# Tuning an antibody Fv against a VapC toxin

One arginine on the target is touched by both chains of the starting antibody Fv. It sits in a largely helical site, among tryptophans, leucines and glutamates, on a bacterial VapC family toxin from a type II toxin-antitoxin system.

Target sequence: MRFLLDTHTLLWYDTAKALLSARVLALVRNRSHEVYVSSITAWELAIKWKLGRLPSARNLLEEYHSSLQVYGFLELPFSSVHALQASRYDQEHKDPFDRALAAQAQVEQLTLLSKDEVFDRFGVSRLW

Starting design: VH: QVQLQQPGAELVKPGASVKLSCKASGYTYTFRSMNWVKQRPGQGLEWIGNIFPGLGEINYNERFKSKATLTVDTSSSTAYMQLSSLTSDDSAVYYCARYNRYYGGMYYWGQGTLVTVSA VL: EIVMTQAAPSVPVTPGESVSISCRSSKSLLDEFGGTELYWFLQRPGQSPQLLIYRASNRASGVPDRFSGSGSGTAFTLRISRVEAEDVGVYYCLQGLSYEYTFGAGTKLELK

Here is the predicted structure of the unmutated complex.
């Protein structure tokens, strides 16, 4: 199985596993699965941390690459193909990070692991 | 398993500076971040500051901003705190403490260094 | 700066009884993703501080289940059921939400 984490799911896996569903926790822990984390997630975490909105991300950001390595997560670069796909979604959803993640999940044919039901509107597969 | 080693004591004169060390061992990744905490005899814990070299951030409690300077030598896995212009008010135990990935807080603690400022 | 207040400087207790220790913050400790940056430490006489509770309600590894944390926003409680002699020491709360961490002044648990 091939999964993409949203930003909340990555941070909760690092700092607050009790906020994950039992299903998502089991899927992420199964090393036979490919679990991807977008470069957009790193950017969202860094921006929100810098703005004082998400101080809990500071330890993950400090050791970001080693944390992904320990967790067995694969990095997914954000490309212009992803960016152009993100521009095609309905304008009512204004969060550019959600749009970017949805585009990557759709283009790369990944199942998104996210609690946020808004992703169902983007025509991507979502589990929680 | 992570351990933080600090010298047990430092005796210093008023007006001098001292550089306290905290050596990390048992860490399987590049050592980077550290917190420092002061405790005067019979008093509570005071957070002095922390350093995050990967983020390029050093944060100080405002009361220690002109007193303490934090550095890290990643090649030796050693964090340092220099205390300047020492007075009797600086006589205290100084702890280093480091987060654990899973708990996020100050999970690993050194034994503390007793700094005594005596004329 | 976020001020952390532990109103009781000491709490006497008889072994086997339960006790609660309170901590209040000057600002909400809830972050944007739903995490609460409140930590509890125990410092036993002559020892370094030990993490007991992380993120308001989660026990650190090896901490007995008679320790529990609760609360949200600005008001937090550490509960110790069936107090034992080794629970004697000073309990500190810590906020980790801001760039400048802040300890409470501490609450000393004393056996009667």
């Amino acid at each position: 199985m091939r999964f993409l984490l949203d930003t909340h799911t990555l941070l909760w896996y690092d700092t607050a596993k009790a906020l994950l569903s039992a299903r998502v926790l089991a899927l992420v822990r199964n090393r036979s699965h490919e679990v991807y984390v977008s470069s957009i997630t790193a950017w969202e975490l860094a921006i929100k941390w810098k703005l004082g909105r998400l101080p809990s991300a500071r330890n993950l950001l400090e050791e970001y690459h080693s944390s992904l390595q320990v967790y067995g997560f694969l990095e997914l670069p954000f490309s212009s193909v992803h960016a152009l796909q993100a521009s095609r979604y309905d304008q009512e959803h204004k969060d550019p990070f959600d749009r970017a993640l949805a585009a990557q999940a759709q283009v790369e044919q990944l199942t998104l692991l996210s609690k946020d039901e808004v992703f169902d509107r983007f025509g991507v597969s979502r589990l929680w | 398993q992570v351990q933080l080693q600090q010298p047990g004591a430092e005796l210093v004169k008023p007006g001098a500076s001292v550089k306290l060390s905290c050596k990390a061992s048992g860490y399987t990744y590049t050592f980077r971040s550290m917190n420092w905490v002061k405790q005067r005899p019979g008093q509570g814990l005071e957070w002095i500051g922390n350093i995050f070299p990967g983020l390029g951030e050093i944060n100080y409690n405002e009361r220690f901003k002109s007193k303490a300077t934090l550095t890290v030598d990643t090649s030796s896995s050693t964090a340092y705190m220099q205390l300047s212009s020492l007075t009797s008010d600086d006589s205290a135990v100084y702890y280093c403490a480091r987060y654990n990935r899973y708990y996020g807080g100050m999970y690993y603690w050194g034994q503390g260094t007793l700094v005594t400022v005596s004329a | 700066e976020i001020v952390m207040t532990q109103a009781a400087p000491s709490v006497p207790v008889t072994p086997g009884e339960s006790v609660s220790i309170s901590c209040r913050s000057s600002k909400s400790l809830l972050d944007e993703f739903g995490g609460t940056e409140l930590y509890w430490f125990l410092q036993r006489p002559g020892q370094s501080p030990q993490l007991l509770i992380y993120r308001a309600s989660n026990r650190a590894s090896g901490v007995p289940d008679r320790f529990s944390g609760s609360g949200s926003g600005t008001a937090f409680t550490l509960r110790i059921s069936r107090v034992e002699a080794e629970d004697v020491g000073v309990y500190y709360c810590l906020q980790g939400l801001s760039y400048e961490y802040t300890f409470g002044a501490g609450t000393k648990l004393e056996l009667k």

All structures and binding outcomes here are computed predictions, not measurements. Binder residues are labelled heavy or light, and unlabelled residues belong to the target. Numbering runs sequentially along each chain, without an antibody numbering scheme.

## Heavy P53Y + Y99H

Predicted binding after heavy P53Y + Y99H is far worse than that of the starting design. In CDR-H3, heavy Tyr99 rests against Asn59 and Glu63 and hydrogen-bonds to the latter. Histidine bonds to Asn59 but lets go of Glu63. Heavy position 53, in CDR-H2, only grazes Glu62 either way, although removing its proline may disturb the loop. The two effects cannot be separated.

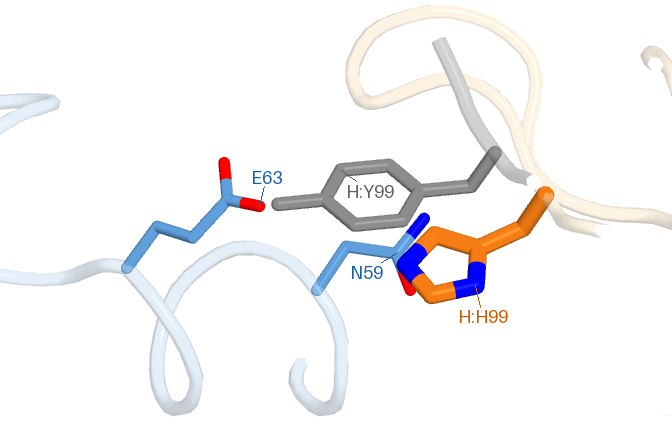
Heavy Y99H, with the old side chain gray, the new one orange, and target residues Asn59 and Glu63 blue. Throughout, dashed lines are the polar contacts of just the one model drawn; a bond that most other predictions lack is treated as absent in the text.

## Heavy Y99D

Upon heavy Y99D, the complex is predicted to form less readily. Aspartate trades the ring's contacts with Asn59 and Glu63 for a salt bridge to Arg58, and neighbouring heavy Arg98 loses its bridge to Glu63. The new charge pair apparently cannot make up for these losses.

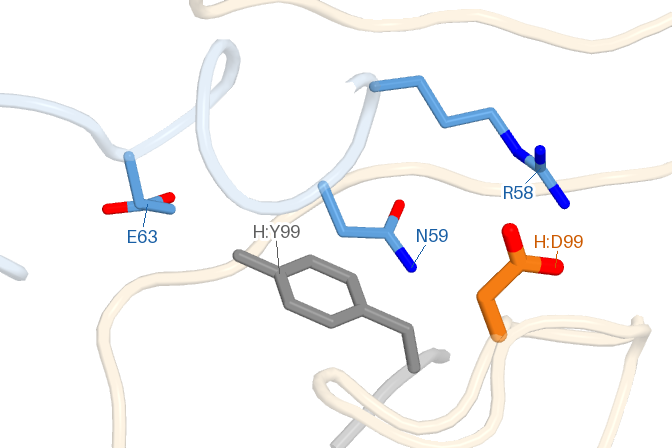
Heavy Y99D beside target Arg58, Asn59 and Glu63.

## Heavy Y29P

The heavy Y29P candidate's computed affinity declines relative to the starting design. In CDR-H1, heavy Tyr29 lies against Ser66 and Val70, whereas proline scarcely reaches Ser66. Heavy Arg98 and heavy Tyr99 also lose Glu63, suggesting that proline's constrained backbone has effects beyond its own loop.

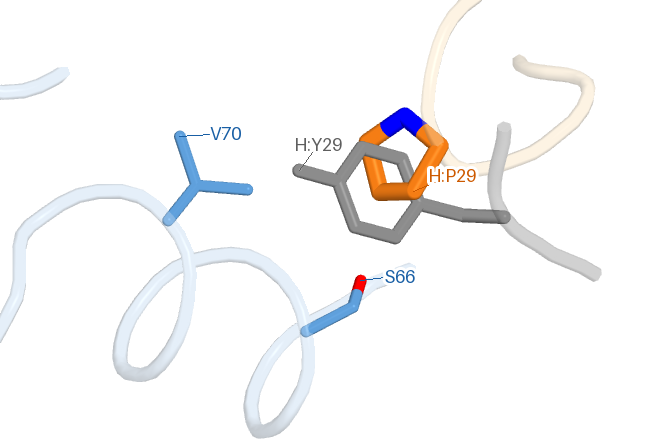
Heavy Y29P beside target Ser66 and Val70.

## Light G35I

Modelling suggests that, upon light G35I, the binder gains affinity. This CDR-L1 glycine has no lasting contact with the target, while isoleucine settles against Leu11, Trp12, Ala16 and Ser56. A branched hydrocarbon probably helps by shielding this mostly nonpolar patch from water. The candidate becomes the best design so far.

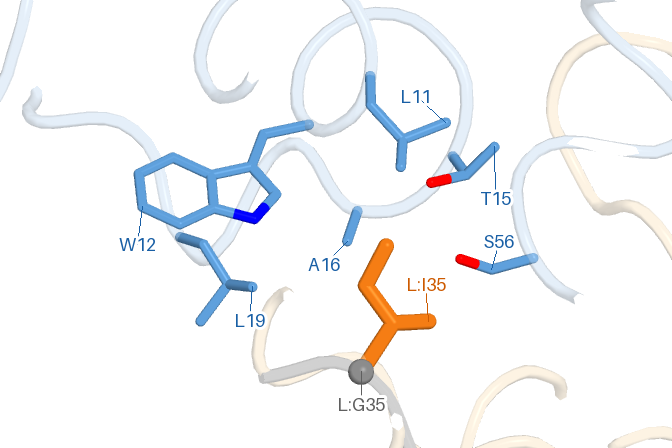
Light G35I among target Leu11, Trp12, Ala16 and Ser56.

## Heavy Y29S + S33T

Predicted binding after heavy Y29S + S33T is on par with the best design so far. Heavy Ser29 gives up the tyrosine's packing against Ser66, Gln69 and Val70 and only brushes Glu63. Heavy position 33 stays at the fringe of Glu62. The ring seems dispensable here, which points to proline itself as the earlier problem. Neither replacement is kept.

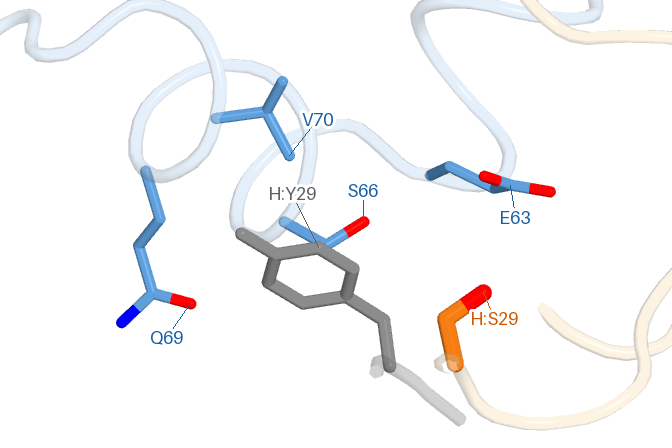
Heavy Y29S with target Glu63, Ser66, Gln69 and Val70.

## Heavy L55F + R98N

Upon heavy L55F + R98N, the complex is expected to form less readily. Heavy Phe55 covers Trp49, Leu61 and Glu62 as leucine does, but the backbone at heavy positions 54 and 55 no longer hydrogen-bonds to Glu62. Neutral heavy Asn98 also forfeits the salt bridge to Glu63. Either loss at these glutamates could account for the decline.

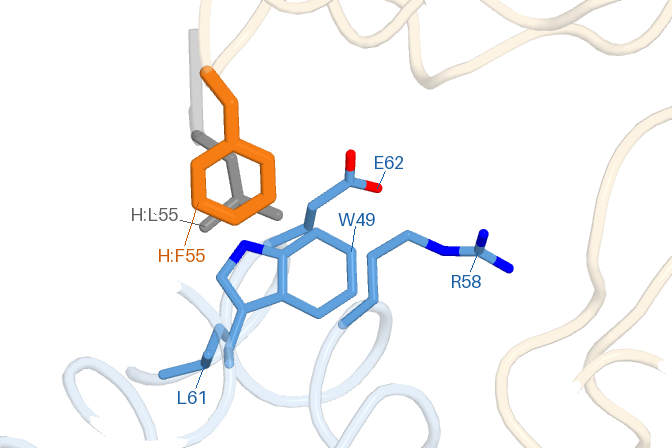
Heavy L55F with target Trp49, Arg58, Leu61 and Glu62.

## Heavy E57D + light F33L

With heavy E57D + light F33L, computed affinity falls below that of the best design so far. The shorter heavy Asp57 still touches Trp49 and pairs with Arg58. Light Leu33 keeps the phenylalanine's contacts with His8, Leu11, Trp12 and Leu54 but loses Thr7. Nearby, light Glu32 loses its salt bridge to Lys48, and light Ile35 leaves Leu11. A looser CDR-L1 fit is plausible, though neither replacement is tested alone.

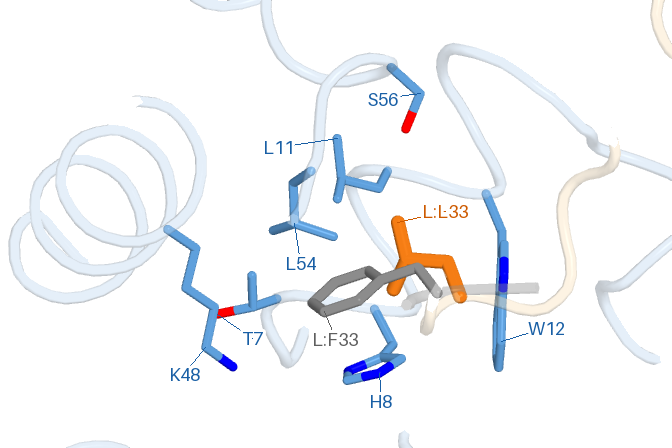
Light F33L among target Thr7, His8, Leu11, Trp12 and Leu54.

## Light L97I

Modelling suggests that light L97I raises the binder's affinity. Both isomers rest on Pro55 from CDR-L3, so the direct contact does not explain the gain. The benefit may lie in CDR-L1, where light Asp31 picks up Pro55 and a hydrogen bond to the Ser56 backbone, and light Glu32 bonds backbone to backbone with Arg53. The replacement is carried forward with light G35I.

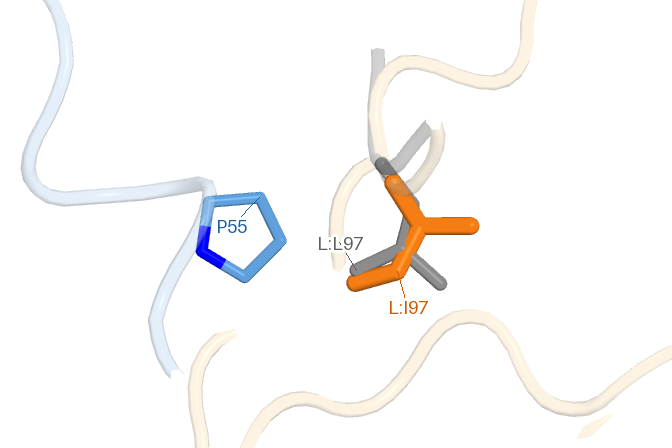
Light L97I beside target Pro55.

## Heavy Y102L

Predicted binding after heavy Y102L is about level with the best design so far. Heavy Tyr102, in CDR-H3, only skims Asp14, Lys17, Val70 and Tyr71, and leucine makes no consistent contact. There is probably little to lose, and the tyrosine stays.

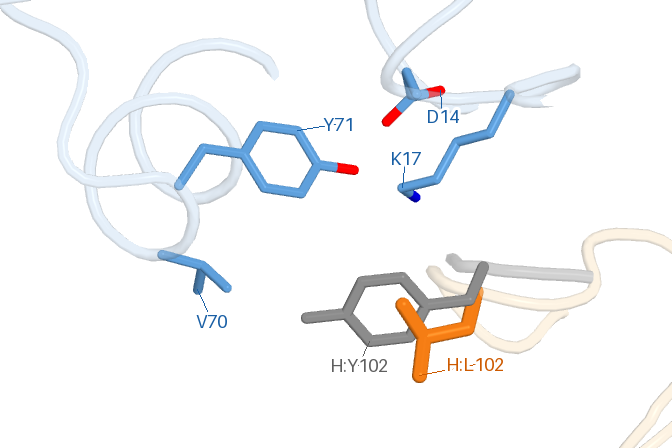
Heavy Y102L with target Asp14, Lys17, Val70 and Tyr71.

## Heavy Y99F

Upon heavy Y99F, the complex is predicted to form about as readily. In the current design, heavy Tyr99 simply leans on Asn59, and phenylalanine touches both Asn59 and Glu63. Taken with the histidine and aspartate candidates, this suggests that a large, uncharged ring matters more than the hydroxyl. The replacement is not adopted.

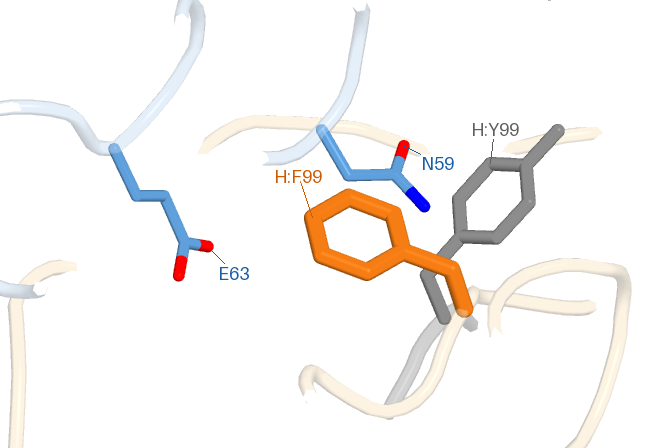
Heavy Y99F beside target Asn59 and Glu63.

## Heavy Y102W + light Y101E

With heavy Y102W + light Y101E, computed affinity improves over the best design so far. The broader heavy Trp102 turns a glancing approach to Tyr71 into aromatic packing. In CDR-L3, light Glu101 replaces a hydrogen bond to Arg58 with a salt bridge, while heavy Glu57 loses its own bridge to that arginine. Heavy Phe31 also gains contact with Asn59, Glu62 and Glu63. Either replacement or both could be responsible, and both are kept.

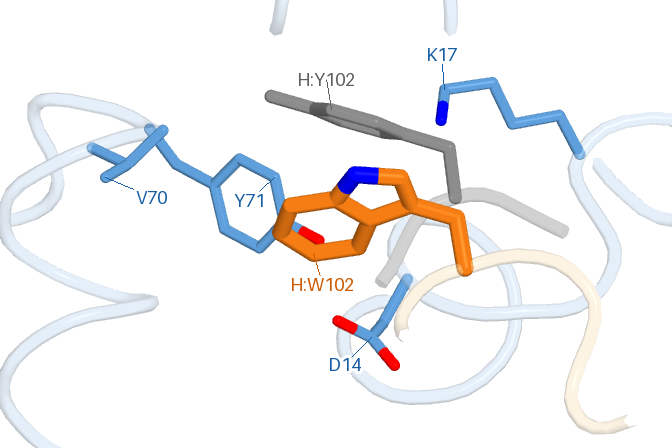
Heavy Y102W with target Asp14, Lys17, Val70 and Tyr71.

## Heavy S33K

Modelling suggests that, upon heavy S33K, the binder loses affinity. Serine hardly meets Glu62, whereas lysine hydrogen-bonds to Asn59 and forms a salt bridge with Glu63. However, heavy Phe31 loses its packing against Asn59 and Glu62 and its backbone bond to Glu63. The lysine seems to displace a more useful neighbour, so even a well-matched charge can carry a net cost.

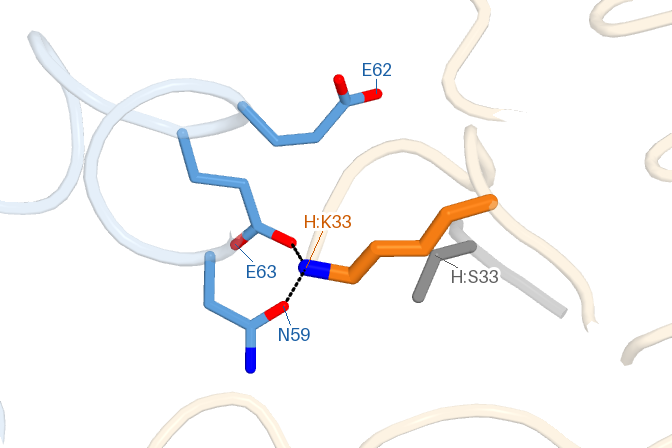
Heavy S33K with target Asn59, Glu62 and Glu63.

## Heavy G54H

Predicted binding after heavy G54H is comparable to that of the best design so far. Histidine lies against Glu62, but the backbone bonds from heavy positions 54 and 55 to that glutamate disappear, and heavy Phe31 releases Glu63. The new packing may roughly offset those losses. The glycine stays.

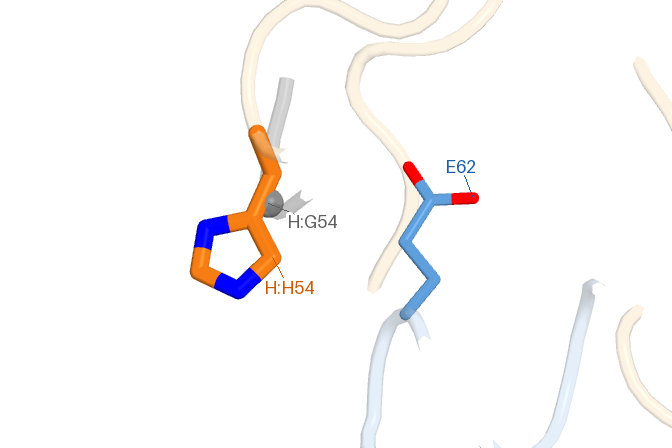
Heavy G54H beside target Glu62.

## Light D31L

Upon light D31L, the complex is expected to form less readily. Light Asp31 touches Leu54 and Pro55 and hydrogen-bonds to the side chain and backbone of Ser56. Leucine, whose side chain cannot make such bonds, keeps only Pro55. Light Glu32 also loses its backbone bond to Arg53, and light Ile35 leaves Trp12, so the aspartate probably helps position the whole loop.

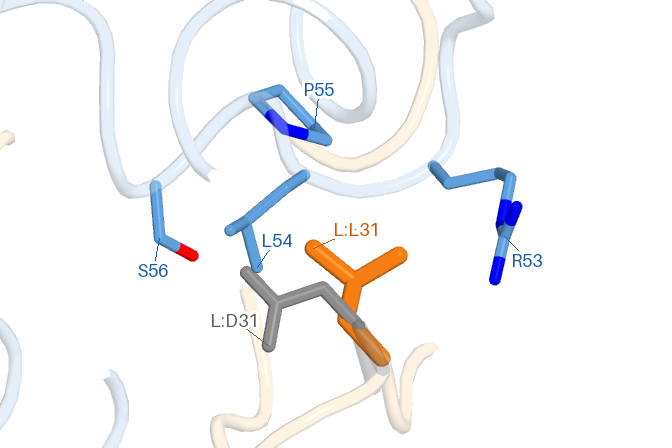
Light D31L with target Arg53, Leu54, Pro55 and Ser56.

## Heavy L55F + light F33Y

With heavy L55F + light F33Y, computed affinity is on par with the best design so far. Light Tyr33 preserves the phenylalanine's contacts and adds hydrogen bonds to Glu44 and Lys48. Heavy Phe55 again keeps its packing but loses the backbone bond to Glu62. A gain and a loss may cancel, or both replacements may be neutral. Neither is kept.

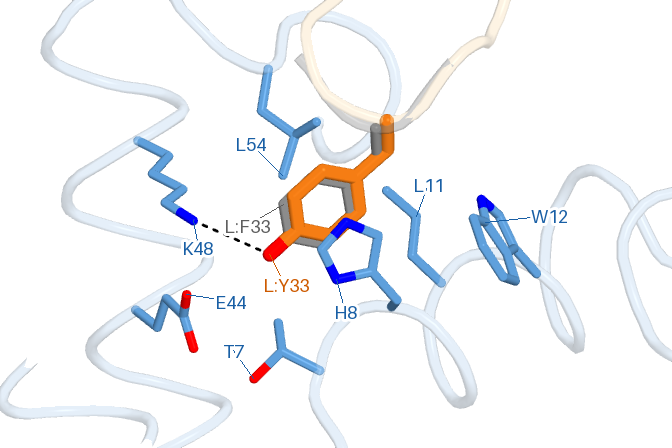
Light F33Y among target Thr7, His8, Leu11, Glu44, Lys48 and Leu54.

## The resulting design and what the target wants

The best design overall carries light G35I + L97I + Y101E and heavy Y102W, and its predicted binding is far better than that of the starting design.

Final design: VH: QVQLQQPGAELVKPGASVKLSCKASGYTYTFRSMNWVKQRPGQGLEWIGNIFPGLGEINYNERFKSKATLTVDTSSSTAYMQLSSLTSDDSAVYYCARYNRWYGGMYYWGQGTLVTVSA VL: EIVMTQAAPSVPVTPGESVSISCRSSKSLLDEFGITELYWFLQRPGQSPQLLIYRASNRASGVPDRFSGSGSGTAFTLRISRVEAEDVGVYYCLQGISYEETFGAGTKLELK

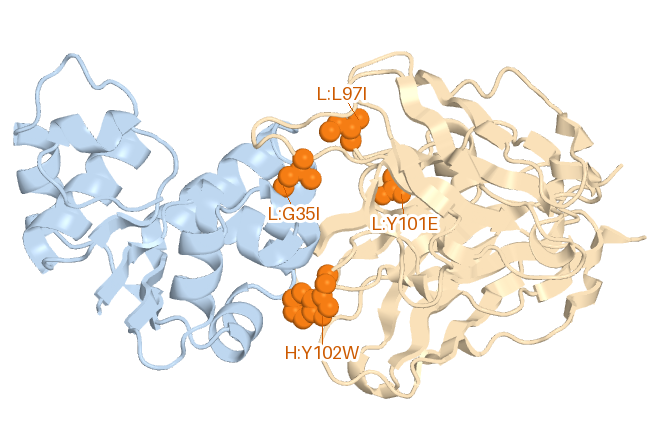
The whole final complex, with the target pale blue, the binder pale orange, and side chains that differ from the start as orange spheres.

On the light chain, the predictions favor a closely fitted CDR-L1: aspartate at position 31 for Ser56, glutamate at 32 facing Lys48 and Arg53, an aromatic ring at 33 beside His8 and Leu11, and isoleucine at 35 over Leu11, Trp12 and Ala16. In CDR-L3, they favor light Ile97 against Pro55. Light Glu101 opposite Arg58 and heavy Trp102 against Tyr71 are supported only as a pair.

On the heavy chain, they favor tyrosine or phenylalanine at position 99 and a small residue at 33. Heavy Gly54 and heavy Leu55 offer backbone bonds to Glu62, with the leucine also covering Trp49 and Leu61, though these positions show some tolerance.

The predictions argue against proline at heavy 29, aspartate at heavy 99, lysine at heavy 33, leucine at light 31, and especially the pair heavy P53Y + Y99H. Overall, they favor covering unused nonpolar surface while preserving the polar contacts that seem to hold each loop in place.